# Swapping side chains on a nanobody against ornithine carbamoyltransferase

The target is ornithine carbamoyltransferase from Variovorax.

Target sequence: MRCKTFTLAMPLRTASPNLCAHLPLSPAESTALAALARRLRQLAQAGALPPLLRGRNIGLLRGSHDGEAPALLVQAARELGAQVATLRWHLSAASAPGEVQHTGRMLGRLYDALVCQGMSPAQVREVGLAAGIPVFDDIAADNHPSARLADALGGEAPPAGNRFFVLQALLVDGLS

Starting nanobody, numbered sequentially along the chain: EVQLVESGGGLVQAGGSLRLSCVASGITVGSSIMAWYRQPPGNERDWVATIMGEHPSYADSVKGRFTVSRDNAKNTLYLQMNSLEPEDTATYYCWDLYKGIWGQGTLVTVSS

Predicted complex (target, then binder):
Amino acid sequence: MRCKTFTLAMPLRTASPNLCAHLPLSPAESTALAALARRLRQLAQAGALPPLLRGRNIGLLRGSHDGEAPALLVQAARELGAQVATLRWHLSAASAPGEVQHTGRMLGRLYDALVCQGMSPAQVREVGLAAGIPVFDDIAADNHPSARLADALGGEAPPAGNRFFVLQALLVDGLS
Amino acid sequence: EVQLVESGGGLVQAGGSLRLSCVASGITVGSSIMAWYRQPPGNERDWVATIMGEHPSYADSVKGRFTVSRDNAKNTLYLQMNSLEPEDTATYYCWDLYKGIWGQGTLVTVSS
């Protein structure tokens, strides 16, 4: 999967951000994500899905542009056993120098992953580099490339129910 | 073909320890999401422990007594079971999320 963990490295190393948003999914990525989502749905329907994210803490950062709270995302994570904390993100380019870096480092100590909703790509990258943990960018947005996989999963569940399992697949893949 | 083969079960007295092994072929344990389940005699299969990345998790009934781990060089998943109780008596199964594959199981019997 194309999501990568942000990692702080020595000066001679390369840090790769974990950015899953706004990139087109390759056919191989779409197929793999859909297969995982169908597997999670099958196991959940059979009552056989273990709490894959038990003990994980996820910080949901809500920016000024995200509109409504992404309830489906919160539910998807919690059904996998994660704890989700919702935080408003108020920092911008006008913020004091170093404030994003300090806040990002704090988030990296508190959480195993961040989900950013309604934040600019630059802000997501900056907080992700400072935090050094997986960051999911805007995965609950209606225009996220993975949103259309819900229609492609098939089965008898409505698209909103399939979207739930696509979100779970993104979280599992990015945190594995 | 994907195959999971459990071993290390046996008879042990209460308070004792065992280490179960699950040797995998056809998948890479280090990049897989894997779990241990157990089936007590006459009962349904229960979740015991999961390892996902570097993050283990445990059922409440075994937390603090059992440790899941892996050895990537041997492509093997382990379950270290300490402070065993008669209620831990079960057939233990290794499981892979992505393929949905089970091993054949290894029997653990804990005597009082």

All structures and binding effects described here are computed, and none has been tested in the lab.

## 1. Ser57Phe

This CDR2 swap is predicted to be harmful. The binder's Ser57 only grazes target Pro51 and Arg54, and with phenylalanine the nanobody cannot be placed reliably. The ring may be too bulky here. The starting design remains the running best.

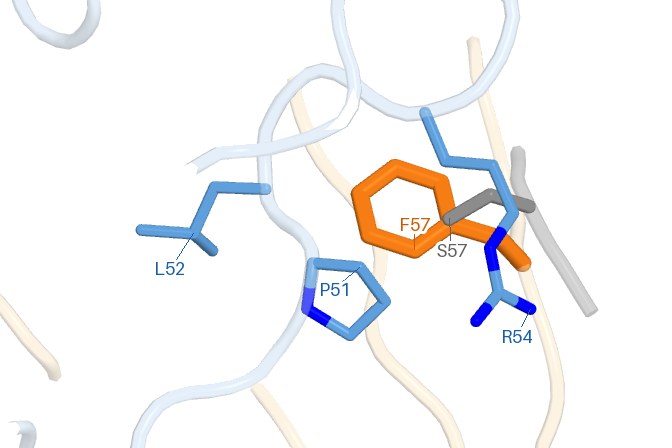
Ser57Phe, with the old side chain gray, the new one orange, and target Pro51, Leu52 and Arg54 blue. These views use one predicted model apiece and draw its polar contacts as dashes; the description keeps to bonds found in a majority of the models.

## 2. Met52Val, His55Gln and Leu97Arg

Predicted affinity falls sharply with these three swaps. Originally, Met52 rests against target Leu53, Val172, Leu175 and Ser176, His55 hydrogen-bonds to target Arg56 and the Arg54 backbone, and Leu97 meets target Leu36. The variant has no dependable pose. Putting a charge against leucine could be costly, but no single swap can be blamed.

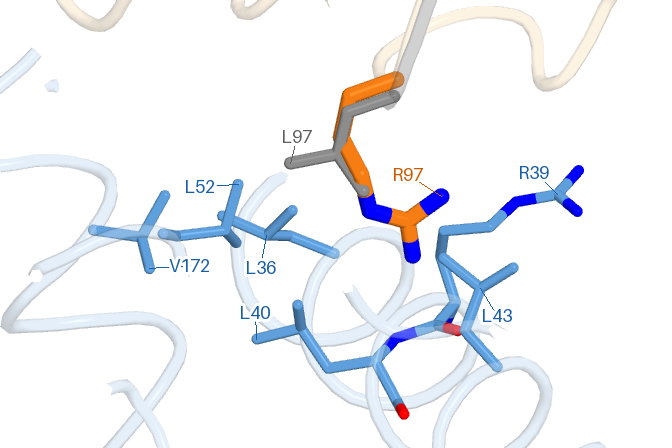
Leu97Arg, laid onto the earlier pose, near target Leu36, Arg39 and Leu52.

## 3. Gly53Val

This swap is expected to reduce affinity greatly. The binder's Gly53 just brushes target Ser176, and valine leaves the binding arrangement uncertain. CDR2 may need glycine's small size or its unusual backbone freedom.

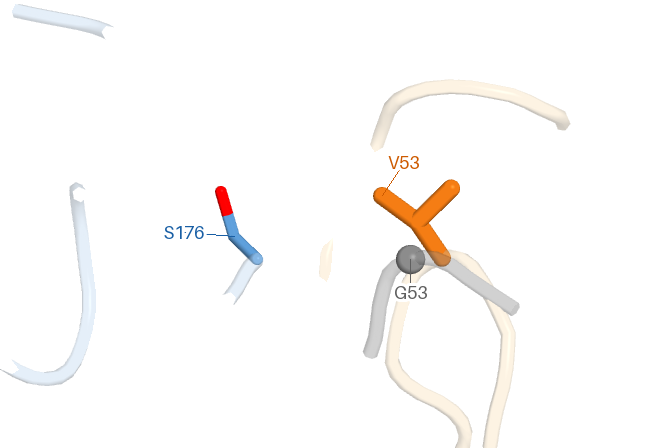
Gly53Val beside target Ser176.

## 4. Ile33Phe, Gly53Arg and Tyr98Leu

Together, these swaps are predicted to be severely damaging. In the running best, Ile33 sits against target Ser176 and Tyr98 against target Leu36, whereas the variant yields no convincing complex. Losing Gly53 again is a plausible cause, though the other swaps may contribute.

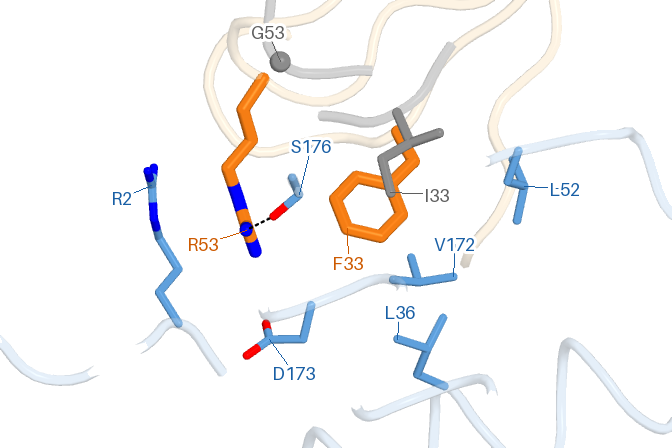
Ile33Phe and Gly53Arg, with target Val172, Asp173 and Ser176.

## 5. Ser57Val

Valine is predicted to be helpful, and this variant becomes the running best. It packs against target Arg54, which serine hardly reached, suggesting room for a modest nonpolar group.

Nearby, binder Thr50 gains contact with target Leu52. In exchange, Trp47 and Trp95 part from target Arg54 and Pro50, respectively, and Met52 loses its backbone hydrogen bond to target Arg56.

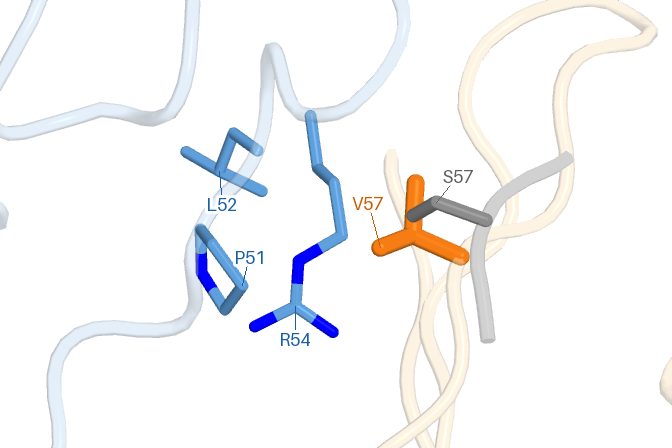
Ser57Val beside target Pro51, Leu52 and Arg54.

## 6. Tyr98Phe

By the model, this variant is far less likely to bind. Tyr98 in CDR3 lies against target Leu36 and now hydrogen-bonds to target Asp173 and Ser176. Phenylalanine gives no trustworthy pose. A rigid ring stripped of its hydroxyl may suit this partly polar site poorly, although that does not prove the hydrogen bonds essential.

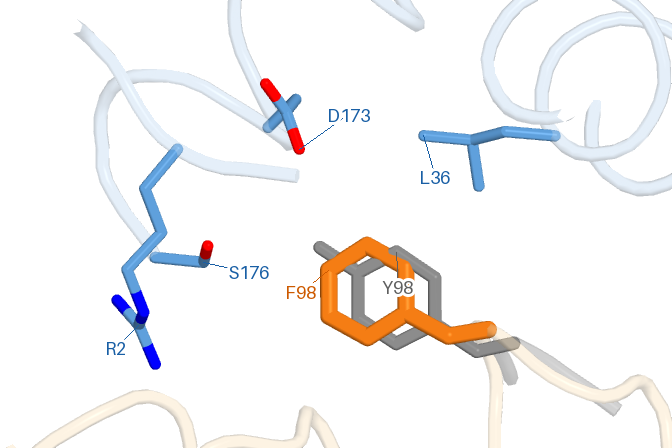
Tyr98Phe near target Leu36, Asp173 and Ser176.

## 7. Leu97Gln

Glutamine is predicted to be very harmful. Leu97 nestles against target Leu36 and Arg39, and its backbone hydrogen-bonds to that arginine. After the swap, the nanobody's placement is unclear. A polar amide is probably a poor substitute for leucine on this greasy helix face.

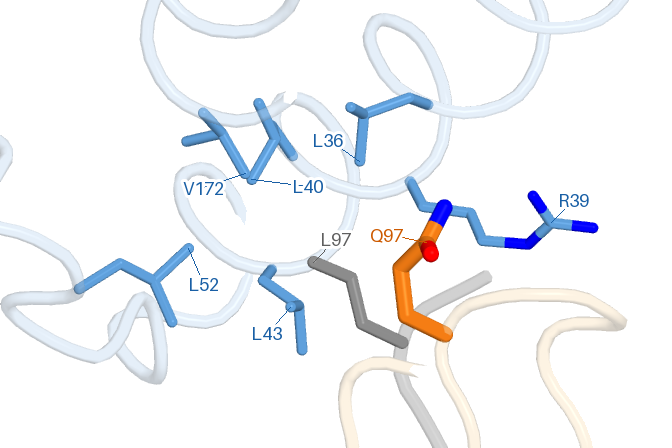
Leu97Gln among target Leu36, Arg39, Leu40 and Leu43.

## 8. Thr50Leu, His55Ser and Lys99Tyr

Predicted affinity rises, and all three swaps join the running best. Where threonine packed only against target Leu52, the binder's Leu50 also covers target Pro50, a plausible hydrophobic gain.

Ser55 gives up histidine's contacts with target Arg54 and Arg56. Tyr99 merely skims target Arg39, as lysine did, along with target Ala9. Leu97 and Tyr98 lose their packing against target Arg39 and Leu36, respectively. This variant alone cannot assign the credit.

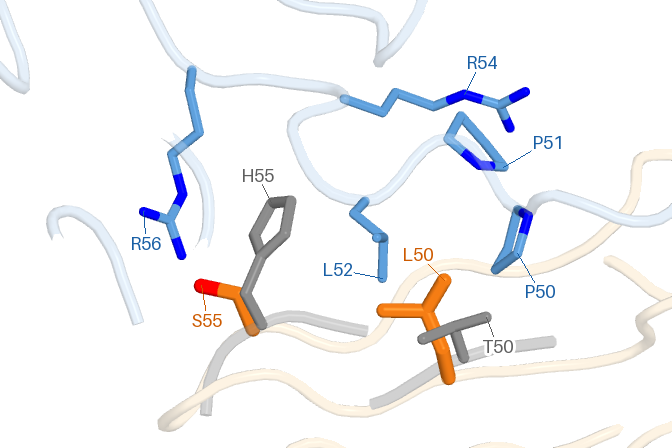
Thr50Leu and His55Ser, with target Pro50, Leu52, Arg54 and Arg56.

## 9. Thr28Asn, Val57Phe and Tyr99Trp

This combination is expected to reduce affinity substantially. Thr28 and Tyr99 have only glancing contacts beforehand, while Val57 leans on target Arg54. No reliable pose emerges afterward. Phe57 is a suspect, given variant 1, but its effect cannot be separated from the others.

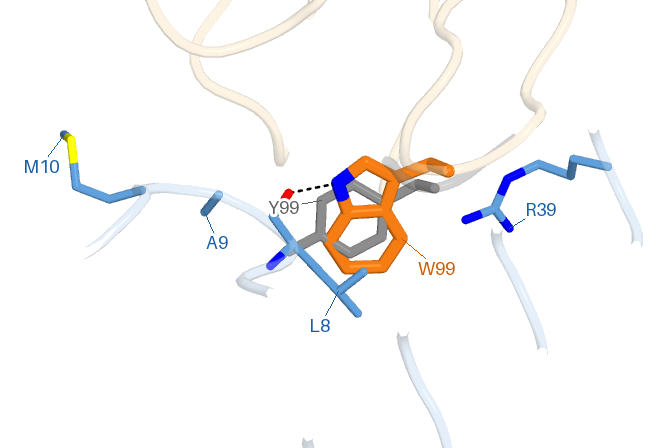
Tyr99Trp near target Leu8, Ala9, Met10 and Arg39.

## 10. Leu50Thr

Restoring threonine makes predicted affinity fall steeply. Leucine's packing against target Pro50 and Leu52 dwindles to a faint touch. This reversal isolates one swap from variant 8 and suggests that the longer, nonpolar side chain matters for reaching the target loop. Leu50 stays.

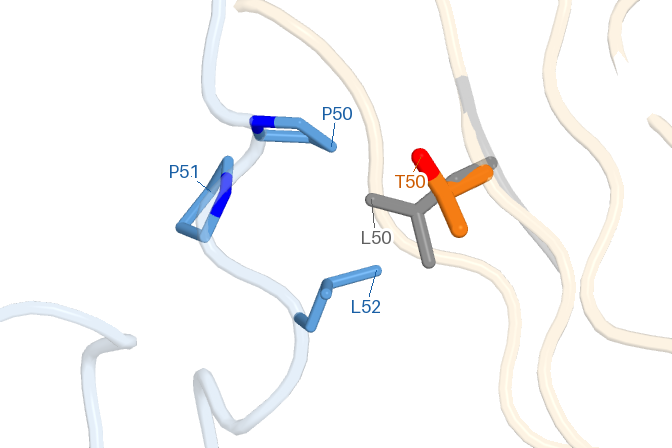
Leu50Thr facing target Pro50, Pro51 and Leu52.

## 11. Trp95Leu

This swap is predicted to be advantageous and is carried forward. Tryptophan contacted target Leu43, whereas leucine settles against target Arg39.

The neighbors adjust too. Leu97 trades target Leu36 for Arg39 and Leu52, Tyr98 gains target Ala32, and Met52 lets go of target Leu53 and Leu175. The smaller side chain may let CDR3 sit better along the target helix.

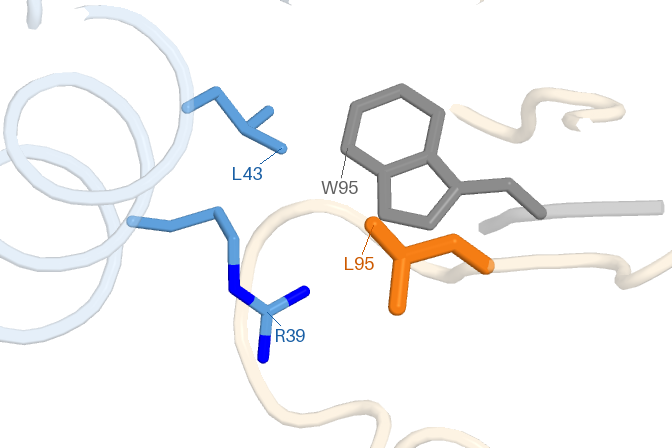
Trp95Leu beside target Arg39 and Leu43.

## 12. Tyr99Lys

Returning to lysine is predicted to be harmless, but the running best keeps tyrosine. Tyr99 now rests on target Ala35, while lysine scarcely reaches target Arg39. Elsewhere, gains such as a hydrogen bond from Tyr98 to target Ser176 may offset lost packing, including that of Leu95 against target Arg39.

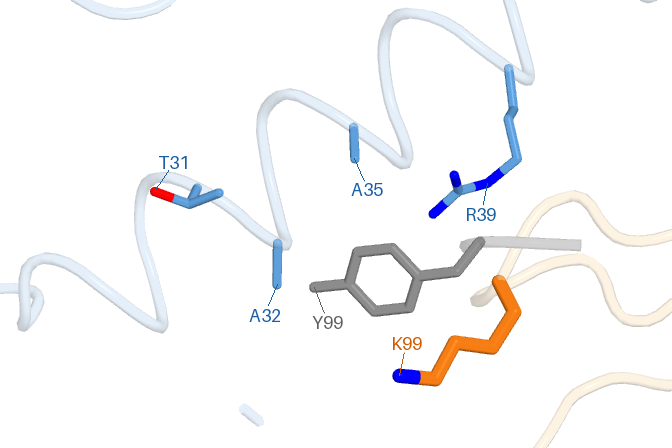
Tyr99Lys near target Thr31, Ala32, Ala35 and Arg39.

## 13. Tyr58Lys

The model makes this variant less likely to bind. Both residues form the same backbone hydrogen bond to target Arg54, but Leu95, Tyr98 and Tyr99 each lose some packing against the target helix. Repulsion between lysine and Arg54 is possible, though the local contacts do not explain the result.

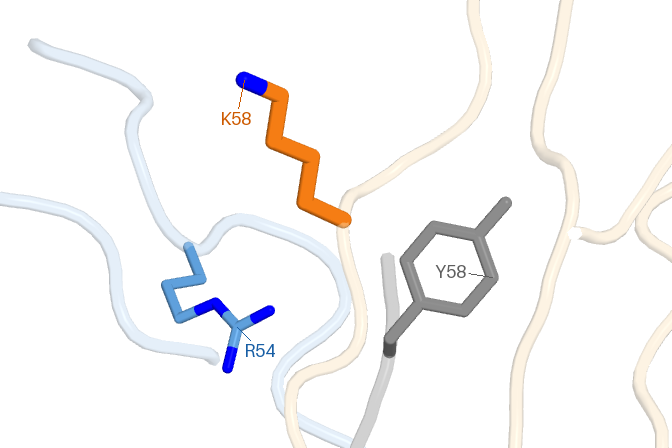
Tyr58Lys beside target Arg54, with the old binder laid onto the new pose.

## 14. Ile33Ser, Leu50Gln and Tyr98Phe

These swaps are predicted to be highly damaging. They replace side chains that meet the target at Ser176 (Ile33), at Pro50 and Leu52 (Leu50), and at Ala32, Leu36 and Asp173 (Tyr98). The resulting complex is poorly defined. Both Phe98 and a polar residue at binder position 50 have already fared badly alone, so there may be several causes.

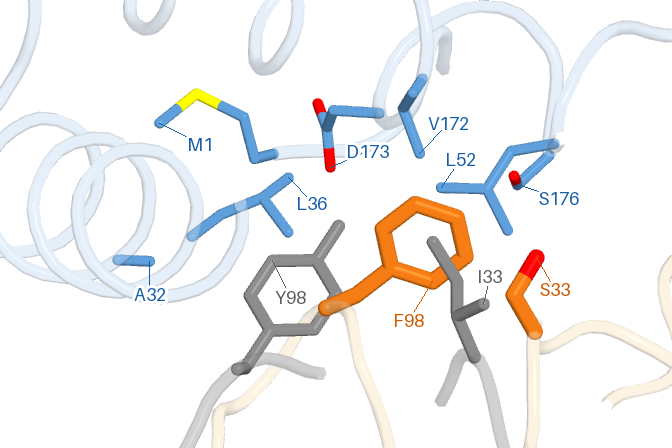
Tyr98Phe and Ile33Ser, with target Ala32, Leu36, Asp173 and Ser176.

## 15. Tyr98Met

Methionine is predicted to be tolerated, leaving the running best unchanged. It keeps tyrosine's contact with target Leu36, packs against target Asp173 instead of hydrogen-bonding to it, and adds a backbone hydrogen bond to target Arg39. Other contacts shift in both directions. The hydroxyl therefore looks dispensable, perhaps because flexible methionine can adapt where phenylalanine cannot.

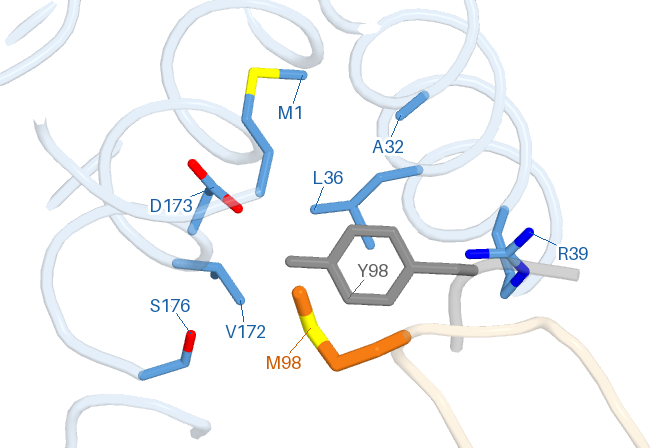
Tyr98Met near target Leu36, Arg39 and Asp173.

## 16. Pro56Thr and Tyr99Phe

This pair is expected to enhance affinity, and both swaps are kept. Phe99 spreads across target Thr31, Ala32 and Ala35, where tyrosine covered only Ala35. Such small side chains plausibly leave a shelf for a nonpolar ring.

Val57 gains contact with target Pro51 and Leu97 a backbone hydrogen bond to target Arg39, while Tyr58 loses its bond to target Arg54. Binder position 56 has no stable contact before or after, but it could reshape CDR2, so neither swap earns sole credit.

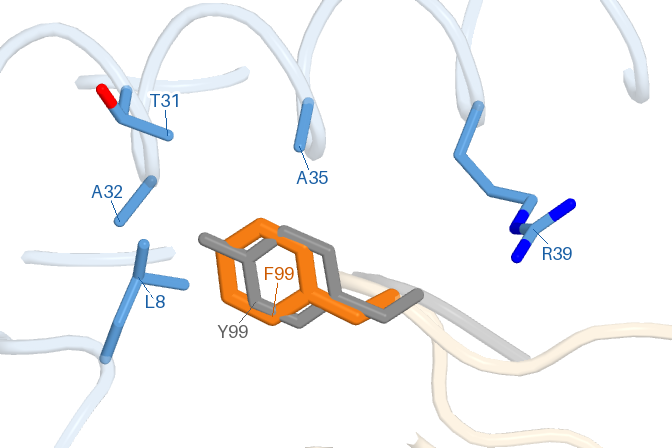
Tyr99Phe beside target Thr31, Ala32 and Ala35.

## What the predictions favor

Variant 16 is the overall best, with a confidently modeled interface and a much higher predicted likelihood of binding than the start. It carries Thr50Leu, His55Ser, Pro56Thr, Ser57Val, Trp95Leu and Lys99Phe.

Final sequence: EVQLVESGGGLVQAGGSLRLSCVASGITVGSSIMAWYRQPPGNERDWVALIMGESTVYADSVKGRFTVSRDNAKNTLYLQMNSLEPEDTATYYCLDLYFGIWGQGTLVTVSS

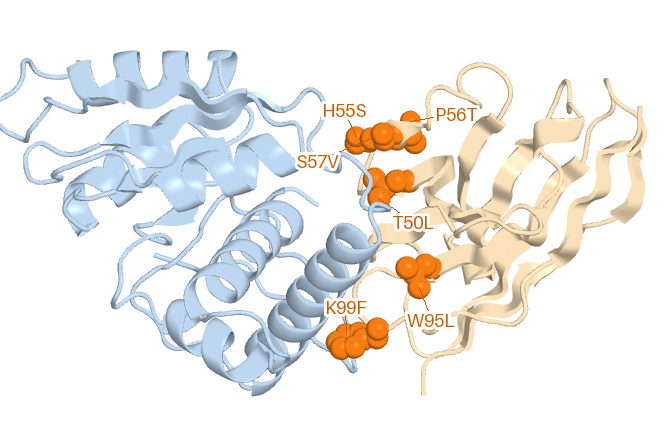
The final complex, with the target pale blue, the binder pale orange, and side chains that differ from the start as orange spheres.

Against the target loop from Ala48 to Leu52, the predictions favor nonpolar packing, with leucine at binder position 50 and a compact valine at 57. Framework residues Tyr37 and Trp47, never varied, also cover this loop, while binder Ile33 and Met52 meet target Ser176.

Along the target helix, they favor leucines at binder positions 95 and 97, flanking target Arg39 as it hydrogen-bonds to the CDR3 backbone. Position 98 accepts tyrosine or methionine between target Leu36 and Asp173. Position 99 is more permissive, with phenylalanine in the best design.

The swaps to avoid, by these predictions, put polar residues at binder position 50 or 97, phenylalanine at 57 or 98, lysine at 58, or a bulkier residue in place of Gly53.